# Fitting an antibody to the charged and greasy face of TsaE

How do you grip a surface where charged and greasy side chains sit side by side? On the bacterial tRNA threonylcarbamoyladenosine biosynthesis protein TsaE, a lysine-bearing helix lies near nonpolar loop residues and an acidic tail. A binder has to cover the hydrocarbon without stranding the charges away from water.

Target sequence: MIAECSSKEETQILAGKLAQKIPVGSVVALIGNLGTGKTTFTQGFAKGLGITDTVGSPTFKLISEYDGDPLNLYHIDCYRLKNEIDFLNIGGEALLTQDDGITLIEWADIINKILPSNVITIKFSILDGNPNSRQIEIIGILDED

Starting antibody Fv: VH: QVQLQESGAEVMKPGASVKISCKATGYTFDFPIQEWVKQRPGHGLEWIGEIALEDGFAYYNEKFKGKATFTADTSSNTAYMQLSSLTSEDSAVYYCARLIHLDNYWGQGTTLTVSS VL: DIELTQSPATLSVTPGDSVSLSCRASQSVSNYLHWYQQKSHESPRLLIKYADKLQSGIPSRFSGSGSGTDFTLSINSVETEDFGMYFCQQITLNSTTFGGGTKLEIK

Folding the sequences together gives this model.
């Protein structure tokens, strides 16, 4: 599925809807360059899980955990990792198999070899001529068409 | 605990319009998705569509485009479905529901009778 | 459009029997399939989500299985309270479809 979002609000609504329709234990891979809407998407996704905390980029912290009711959100930014080995060395394997929440991974292409086969992939790009517009491709969830 | 309360039963004439309400209590409206479902005897359950209540963005089953219109009032946590140009085929029980996420909740149903 | 075909249309059983209800999708829906019970004059009640996840508060005699196109709801040792209609539902990001239902009735 490919969507064009012309605002931050549209991106957040799409993300929140996805959060409400995927099962517990899902892993969502966010792929795209800086400034393409990954943090905006994550904020909407967290709202869709009922998380009221301020959600930001975890680049410094690597891993952020947010308590939802009833689901937790595990947010990981792989930007500073070299490969899958770095991710495993920080204990990241446990986050791929959580049973009490959903895991979002920014820059997930860095760890592509260890992503689960049922990963949901979100690819972000900026549309030419409109800096507020995003093309968002969603792979790994059924779209009825 | 989420509860969905629908408006009461309606008896309408062919050609009229009706608006069914669905008031939610017990959850936040940060990106709530409200579903609408039709049930006629012998026809099972038919999904009409869904609305994201925060911005009013709606998706309709193709069979109900032009028949059903969704709106919302976020200040009262209430969603609405308007059915237009009523015919006897519109006589049914109409449910509002939240069908996906960890909890699944249904309104009590609104019976619509269209008779001349 | 995705079609869901439920079989049989009616299943007559005695309390204590074990039964299986079938739902077949016209194309693969992965595990995005839910099962509902509806008793006369009541709203539908969710039993199983994502093919095999028992909903909280549902008795363990209910179970779901399947993936792709073929799905089964099983009831081990039917109780008198279990008689009614059973529906499968598939979901996509932007839509959903219900099956035509199976009536479980007392023999």
């Amino acid at each position: 599925m490919i969507a064009e979002c012309s605002s931050k609000e549209e991106t957040q609504i799409l993300a929140g809807k996805l959060a409400q329709k995927i099962p517990v234990g899902s892993v969502v891979a966010l792929i795209g360059n800086l400034g393409t809407g990954k943090t905006t998407f994550t904020q909407g996704f967290a709202k869709g899980l009922g998380i009221t905390d301020t959600v930001g980029s975890p680049t410094f912290k690597l891993i952020s955990e947010y308590d939802g009711d009833p689901l937790n959100l595990y947010h990981i930014d792989c930007y500073r990792l070299k490969n899958e080995i770095d991710f495993l060395n920080i204990g990241g394997e446990a986050l791929l198999t959580q049973d009490d929440g959903i895991t979002l991974i920014e820059w997930a292409d860095i760890i592509n070899k260890i992503l689960p086969s049922n990963v949901i992939t979100i690819k972000f790009s900026i549309l030419d001529g409109n800096p507020n517009s995003r093309q968002i491709e969603i792979i790994g969830i059924l779209d009825e068409d | 605990q989420v509860q969905l309360q629908e408006s009461g039963a309606e008896v309408m004439k062919p050609g009229a319009s009706v608006k069914i309400s669905c008031k939610a209590t017990g959850y936040t409206f940060d990106f709530p998705i409200q579903e609408w479902v039709k049930q006629r005897p012998g026809h099972g359950l038919e999904w009409i569509g869904e609305i994201a209540l925060e911005d009013g963005f709606a998706y309709y089953n193709e069979k109900f485009k032009g028949k059903a219109t969704f709106t919302a009032d976020t200040s009262s946590n209430t969603a609405y479905m308007q059915l237009s140009s009523l015919t006897s085929e519109d006589s049914a029980v109409y449910y509002c529901a939240r069908l996906i996420h960890l909890d699944n909740y249904w309104g009590q149903g609104t019976t619509l009778t269209v008779s001349s | 459009d995705i079609e869901l075909t439920q079989s049989p249309a009616t299943l007559s059983v005695t309390p204590g029997d074990s039964v299986s209800l079938s739902c077949r999708a016209s194309q693969s829906v992965s595990n995005y399939l839910h099962w509902y019970q509806q008793k006369s004059h009541e709203s539908p009640r969710l039993l199983i989500k994502y093919a095999d996840k028992l909903q909280s508060g549902i008795p363990s005699r209910f179970s779901g299985s399947g993936s792709g196109t073929d799905f089964t709801l099983s009831i081990n040792s039917v109780e008198t309270e279990d008689f009614g209609m059973y529906f499968c539902q598939q979901i996509t990001l932007n839509s959903t479809t219900f099956g035509g239902g199976t009536k479980l009735e007392i023999k």

All structures and binding effects here are model predictions, and experiments could show something different.

Antibody residues are labelled HC (heavy chain) or LC (light chain), and unlabelled residues belong to the target. Numbering runs sequentially along each chain, not by an antibody scheme. Each variant is made from, and compared with, the best design so far, called the template.

## 1. HC L102F and LC Y32R

Combining HC L102F in CDR-H3 with LC Y32R in CDR-L1 is predicted to weaken binding sharply. In the template, the leucine rests on P70 and L71, while the tyrosine covers I22, P23 and I141. The variant has no reliable pose, so its contacts are unknown. A charged arginine may be a poor cover for that nonpolar patch, though the bulkier phenylalanine could also be responsible.

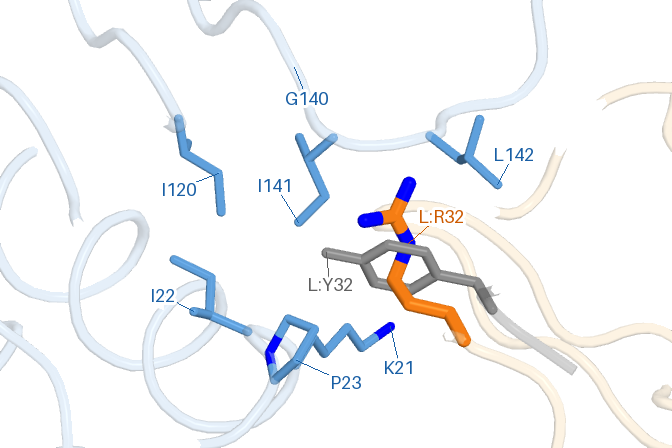
LC Y32R near I22, P23 and I141, with the old side chain in gray, the new one in orange and target residues in blue. The close-ups each come from a single predicted structure, whose polar contacts are dashed; a bond that most other predictions lack is treated as absent in the text.

## 2. LC Y50R and LC L93V

With LC Y50R in CDR-L2 and LC L93V in CDR-L3, the design comes out far behind in the prediction. The tyrosine lies against I22 and P23 and hydrogen-bonds to the backbone of K21, while the leucine reaches M1, K17 and L18. No convincing complex emerges after the edits. Arginine would bring positive charge near K21, and valine may be too short to fill the leucine's place.

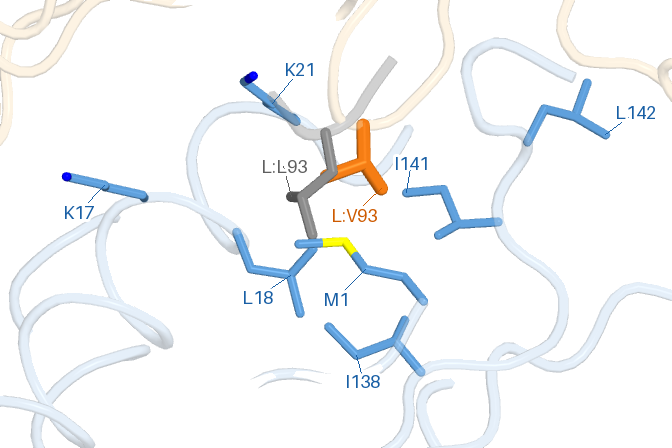
LC L93V among target residues M1, K17, L18 and L142.

## 3. HC H101S and LC S95Y

The calculation strongly disfavors HC H101S in CDR-H3 together with LC S95Y in CDR-L3. The histidine packs against Q20, and their backbones share a hydrogen bond. The original LC serine sits against E144. The variant cannot be placed with confidence, perhaps because serine offers Q20 too little surface or because tyrosine crowds the tail.

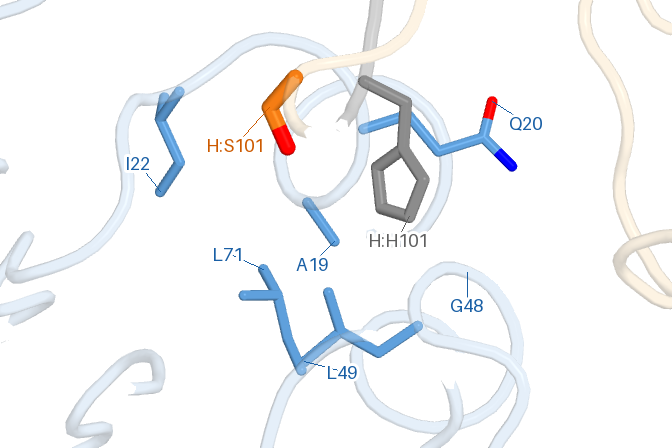
HC H101S beside target residues A19, Q20 and I22.

## 4. HC I33E and HC I100F

The modelled interaction gets much weaker with HC I33E in CDR-H1 and HC I100F in CDR-H3. HC I33 only grazes K17 and Q20, and HC I100 leans on Q20. Glutamate near a lysine looks attractive on paper, but the model settles on no dependable arrangement. Burying the acid could be costly, or the ring may not fit against the helix.

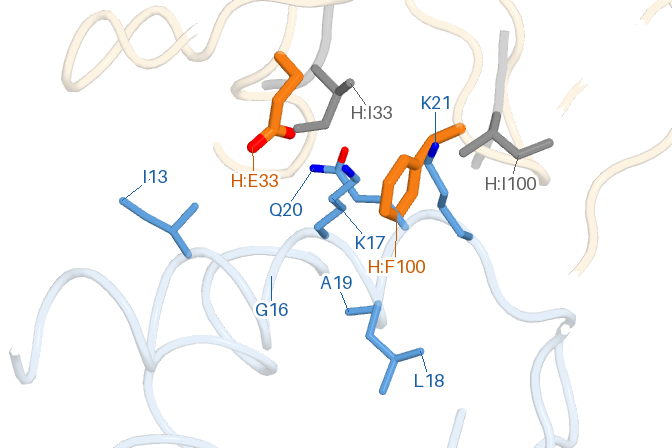
HC I100F and HC I33E near K17 and Q20, with the variant laid onto the template's pose.

## 5. LC V29I and LC T92L

LC V29I in CDR-L1 plus LC T92L in CDR-L3 is expected to hurt. Both positions keep their partners: L142 for the first, and L142, D143 and E144 for the second. HC F29 even picks up L49, so the contacts do not explain the setback. Extra hydrocarbon may simply be unwelcome beside the acidic tail.

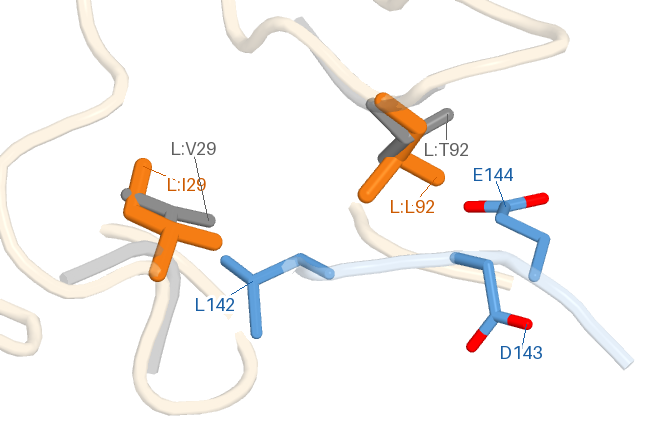
LC T92L and LC V29I alongside L142, D143 and E144.

## 6. LC Y32H and LC Y50T

Making LC Y32H and LC Y50T, in CDR-L1 and CDR-L2, puts the design far behind in the prediction. The original tyrosines share the job of covering I22 and P23, and without them the binding mode is uncertain. Histidine and threonine are both smaller, which suggests that this patch needs broad coverage from at least one of these positions.

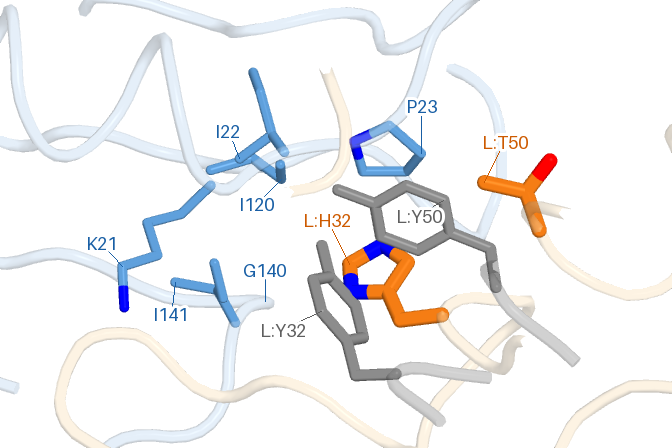
LC Y32H and LC Y50T near I22, P23 and I141.

## 7. HC D55Y and HC H101N

HC D55Y in CDR-H2, paired with HC H101N in CDR-H3, is predicted to strengthen binding. Where aspartate touched only I13, tyrosine packs on both E9 and I13 and hydrogen-bonds to Q12. This also removes a negative charge near E9.

The asparagine keeps the Q20 contacts and adds hydrogen bonds to the backbone of A19 and I22, a natural job for an amide. Nearby, HC E54 forms a salt bridge with K47 and HC F57 meets I13. Either edit could account for the gain, and both enter the template.

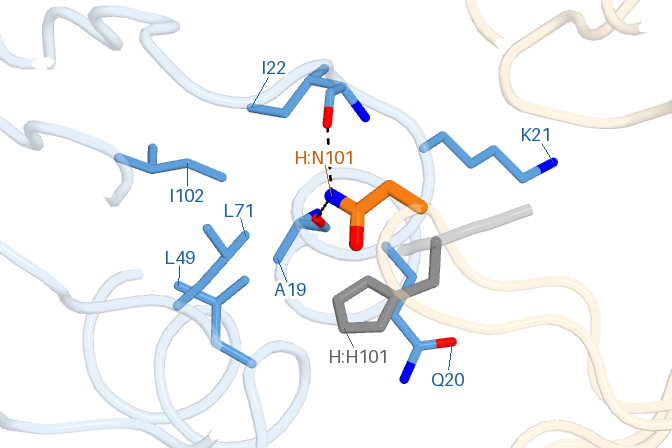
HC H101N beside A19, Q20 and I22.

## 8. HC Y55W and LC T92Y

The pair HC Y55W and LC T92Y, in CDR-H2 and CDR-L3, is heavily disfavored by the calculation. Tryptophan still covers E9 and I13 but loses the hydrogen bond to Q12. The new LC tyrosine keeps L142 and reaches I141, but gives up the bond that the threonine's backbone made to K21. HC Y59 also leaves K17. Larger rings apparently fail to repay the lost polar contacts.

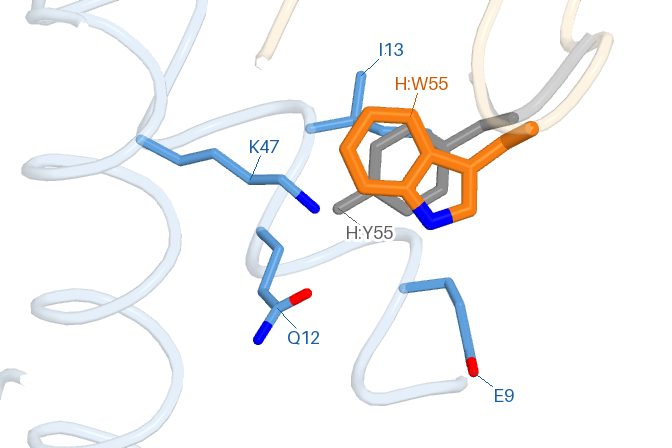
HC Y55W near E9, Q12 and I13.

## 9. HC D30Y and LC Y50W

With HC D30Y in CDR-H1 and LC Y50W in CDR-L2, predicted binding is about the same. The aspartate merely brushed K47 and T52, whereas its replacement packs on T52. Tryptophan covers K21, I22 and P23 but lacks the old tyrosine's hydrogen bonds to the backbone of K21 and I22. Added packing may offset the lost bonds. The template stays as it is.

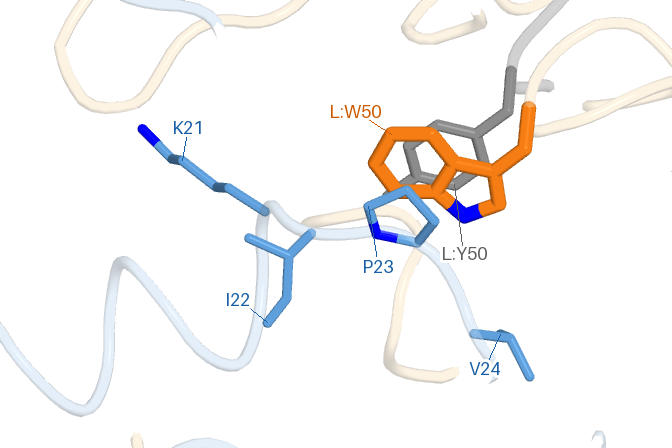
LC Y50W next to K21, I22 and P23.

## 10. HC P32H and LC T92G

The modelled interaction gets stronger with HC P32H in CDR-H1 and LC T92G in CDR-L3. The direct contacts do not explain why. Neither proline nor histidine touches the target consistently, and glycine drops the threonine's L142 packing and K21 hydrogen bond, only skimming K21.

Elsewhere, HC F31 gains packing on Q20, HC A52 on I13 and HC Y55 on Q12, while several contacts disappear, including the K47 salt bridge. Removing proline and adding glycine both loosen a backbone, so the loops may be settling differently. Both edits are carried forward.

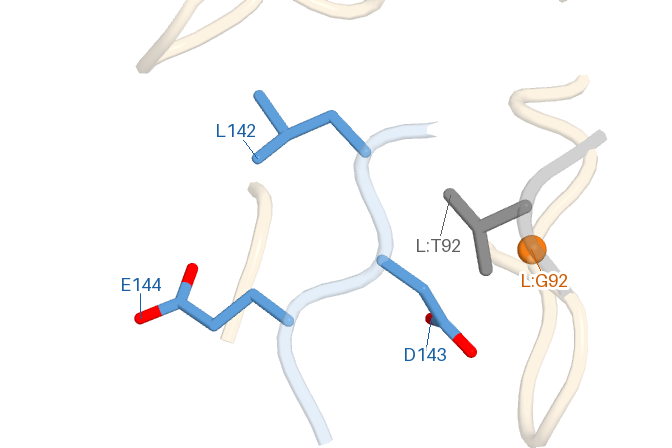
LC T92G near L142, D143 and E144.

## 11. LC S30R and LC N94K

LC S30R in CDR-L1 and LC N94K in CDR-L3 together come out ahead in the prediction. The serine had no lasting contact, but arginine lies along G140, I141 and L142. Lysine trades the asparagine's hydrogen bond to K17 for a salt bridge with D145, packing on M1 and E144, and a hydrogen bond to the backbone of I2. Its own backbone bonds to E144.

LC Q27 also gains a hydrogen bond to the backbone of D143. Long, positive side chains plausibly suit the acidic tail, though their separate contributions are unknown. This variant becomes the template.

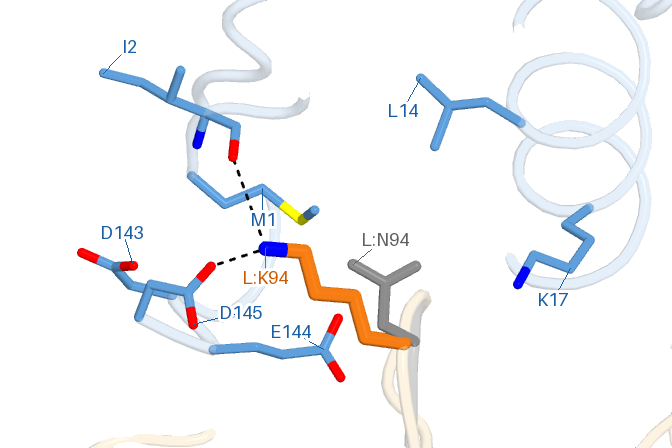
LC N94K among M1, I2, E144 and D145.

## 12. HC F31H and LC K94N

HC F31H in CDR-H1, combined with the reversion LC K94N in CDR-L3, is predicted to weaken binding. Phenylalanine spans I13, G16, K17, Q20, K47 and G48, while the smaller, more polar histidine touches only Q12 and K47. Asparagine recovers the K17 hydrogen bond but surrenders the lysine's hold on both ends of the target chain, including the D145 salt bridge. Either loss could explain the decline.

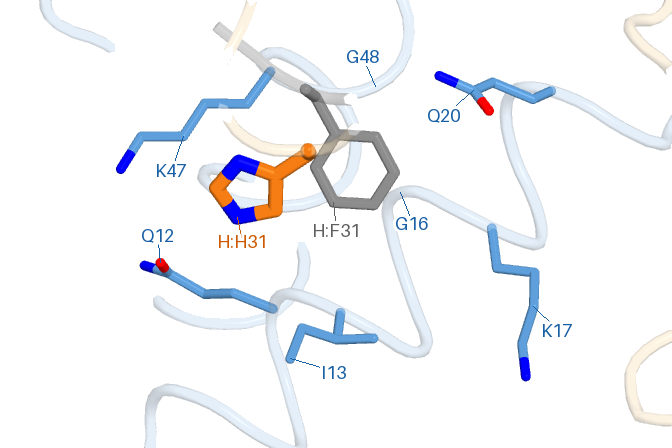
HC F31H near I13, Q20, K47 and G48.

## 13. HC A52V and LC S95T

The calculation sees little difference with HC A52V in CDR-H2 and LC S95T in CDR-L3. Threonine keeps the serine's backbone hydrogen bond to E144 and adds one through its side chain. Valine, although larger, makes less contact with I13 than alanine did, and HC F57 slips off E9 and E10. These changes may cancel, and neither edit is kept.

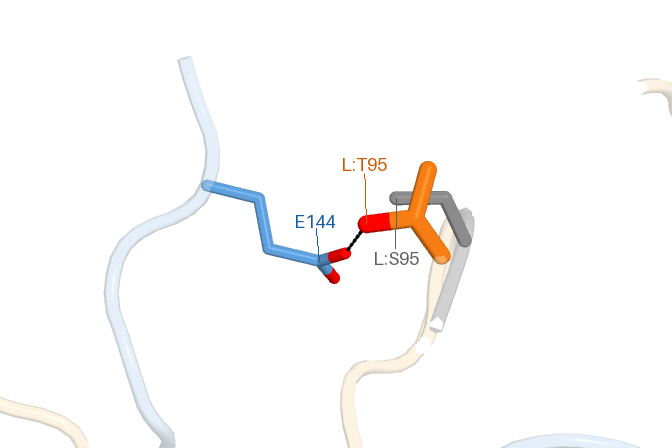
LC S95T beside E144.

## 14. HC F57L and HC L102S

HC F57L in CDR-H2 and HC L102S in CDR-H3 leave the modelled interaction essentially level. The new leucine holds I13 but loses the ring's contacts with E9 and E10. Serine still touches P70, as its predecessor did, while HC F31 loses K17. Both edited positions seem to tolerate smaller side chains, and the template is unchanged.

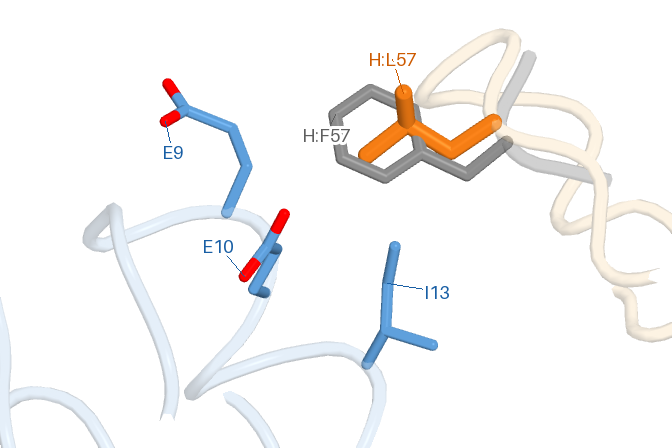
HC F57L near E9, E10 and I13.

## What TsaE asks of a binder

The best design is variant 11, which carries HC P32H, HC D55Y, HC H101N, LC S30R, LC T92G and LC N94K. It has a confidently modelled interface and is predicted to bind far more strongly than the starting antibody.

Final sequence: VH: QVQLQESGAEVMKPGASVKISCKATGYTFDFHIQEWVKQRPGHGLEWIGEIALEYGFAYYNEKFKGKATFTADTSSNTAYMQLSSLTSEDSAVYYCARLINLDNYWGQGTTLTVSS VL: DIELTQSPATLSVTPGDSVSLSCRASQSVRNYLHWYQQKSHESPRLLIKYADKLQSGIPSRFSGSGSGTDFTLSINSVETEDFGMYFCQQIGLKSTTFGGGTKLEIK

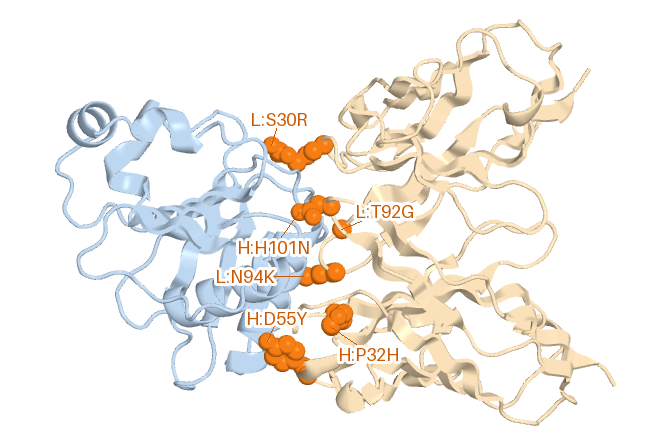
The final complex, with the target in pale blue, the binder in pale orange and side chains that differ from the start as orange spheres.

Because the edits came in pairs, preferences at single positions remain inferences. Along the helix, the predictions favor broad aromatic packing from HC F31, a ring that can also hydrogen-bond at HC Y55, and an amide at HC N101 to meet the target's backbone. HC E35 and HC E50 supply negative partners for K21 and K17.

Over I22 and P23, they favor large aromatics at LC 32 and LC 50, with LC L93 filling the nonpolar space by M1 and L18. Toward the acidic tail, they favor long, positive side chains at LC 30 and LC 94, with glycine at LC 92.

The calculation disfavors variants that add bulk at LC 92, put large rings at LC 95 or HC 100, or replace the LC tyrosines with smaller or charged residues. Overall, it favors rings over the greasy patches, hydrogen bonds to exposed backbone, and positive charge directed at the tail.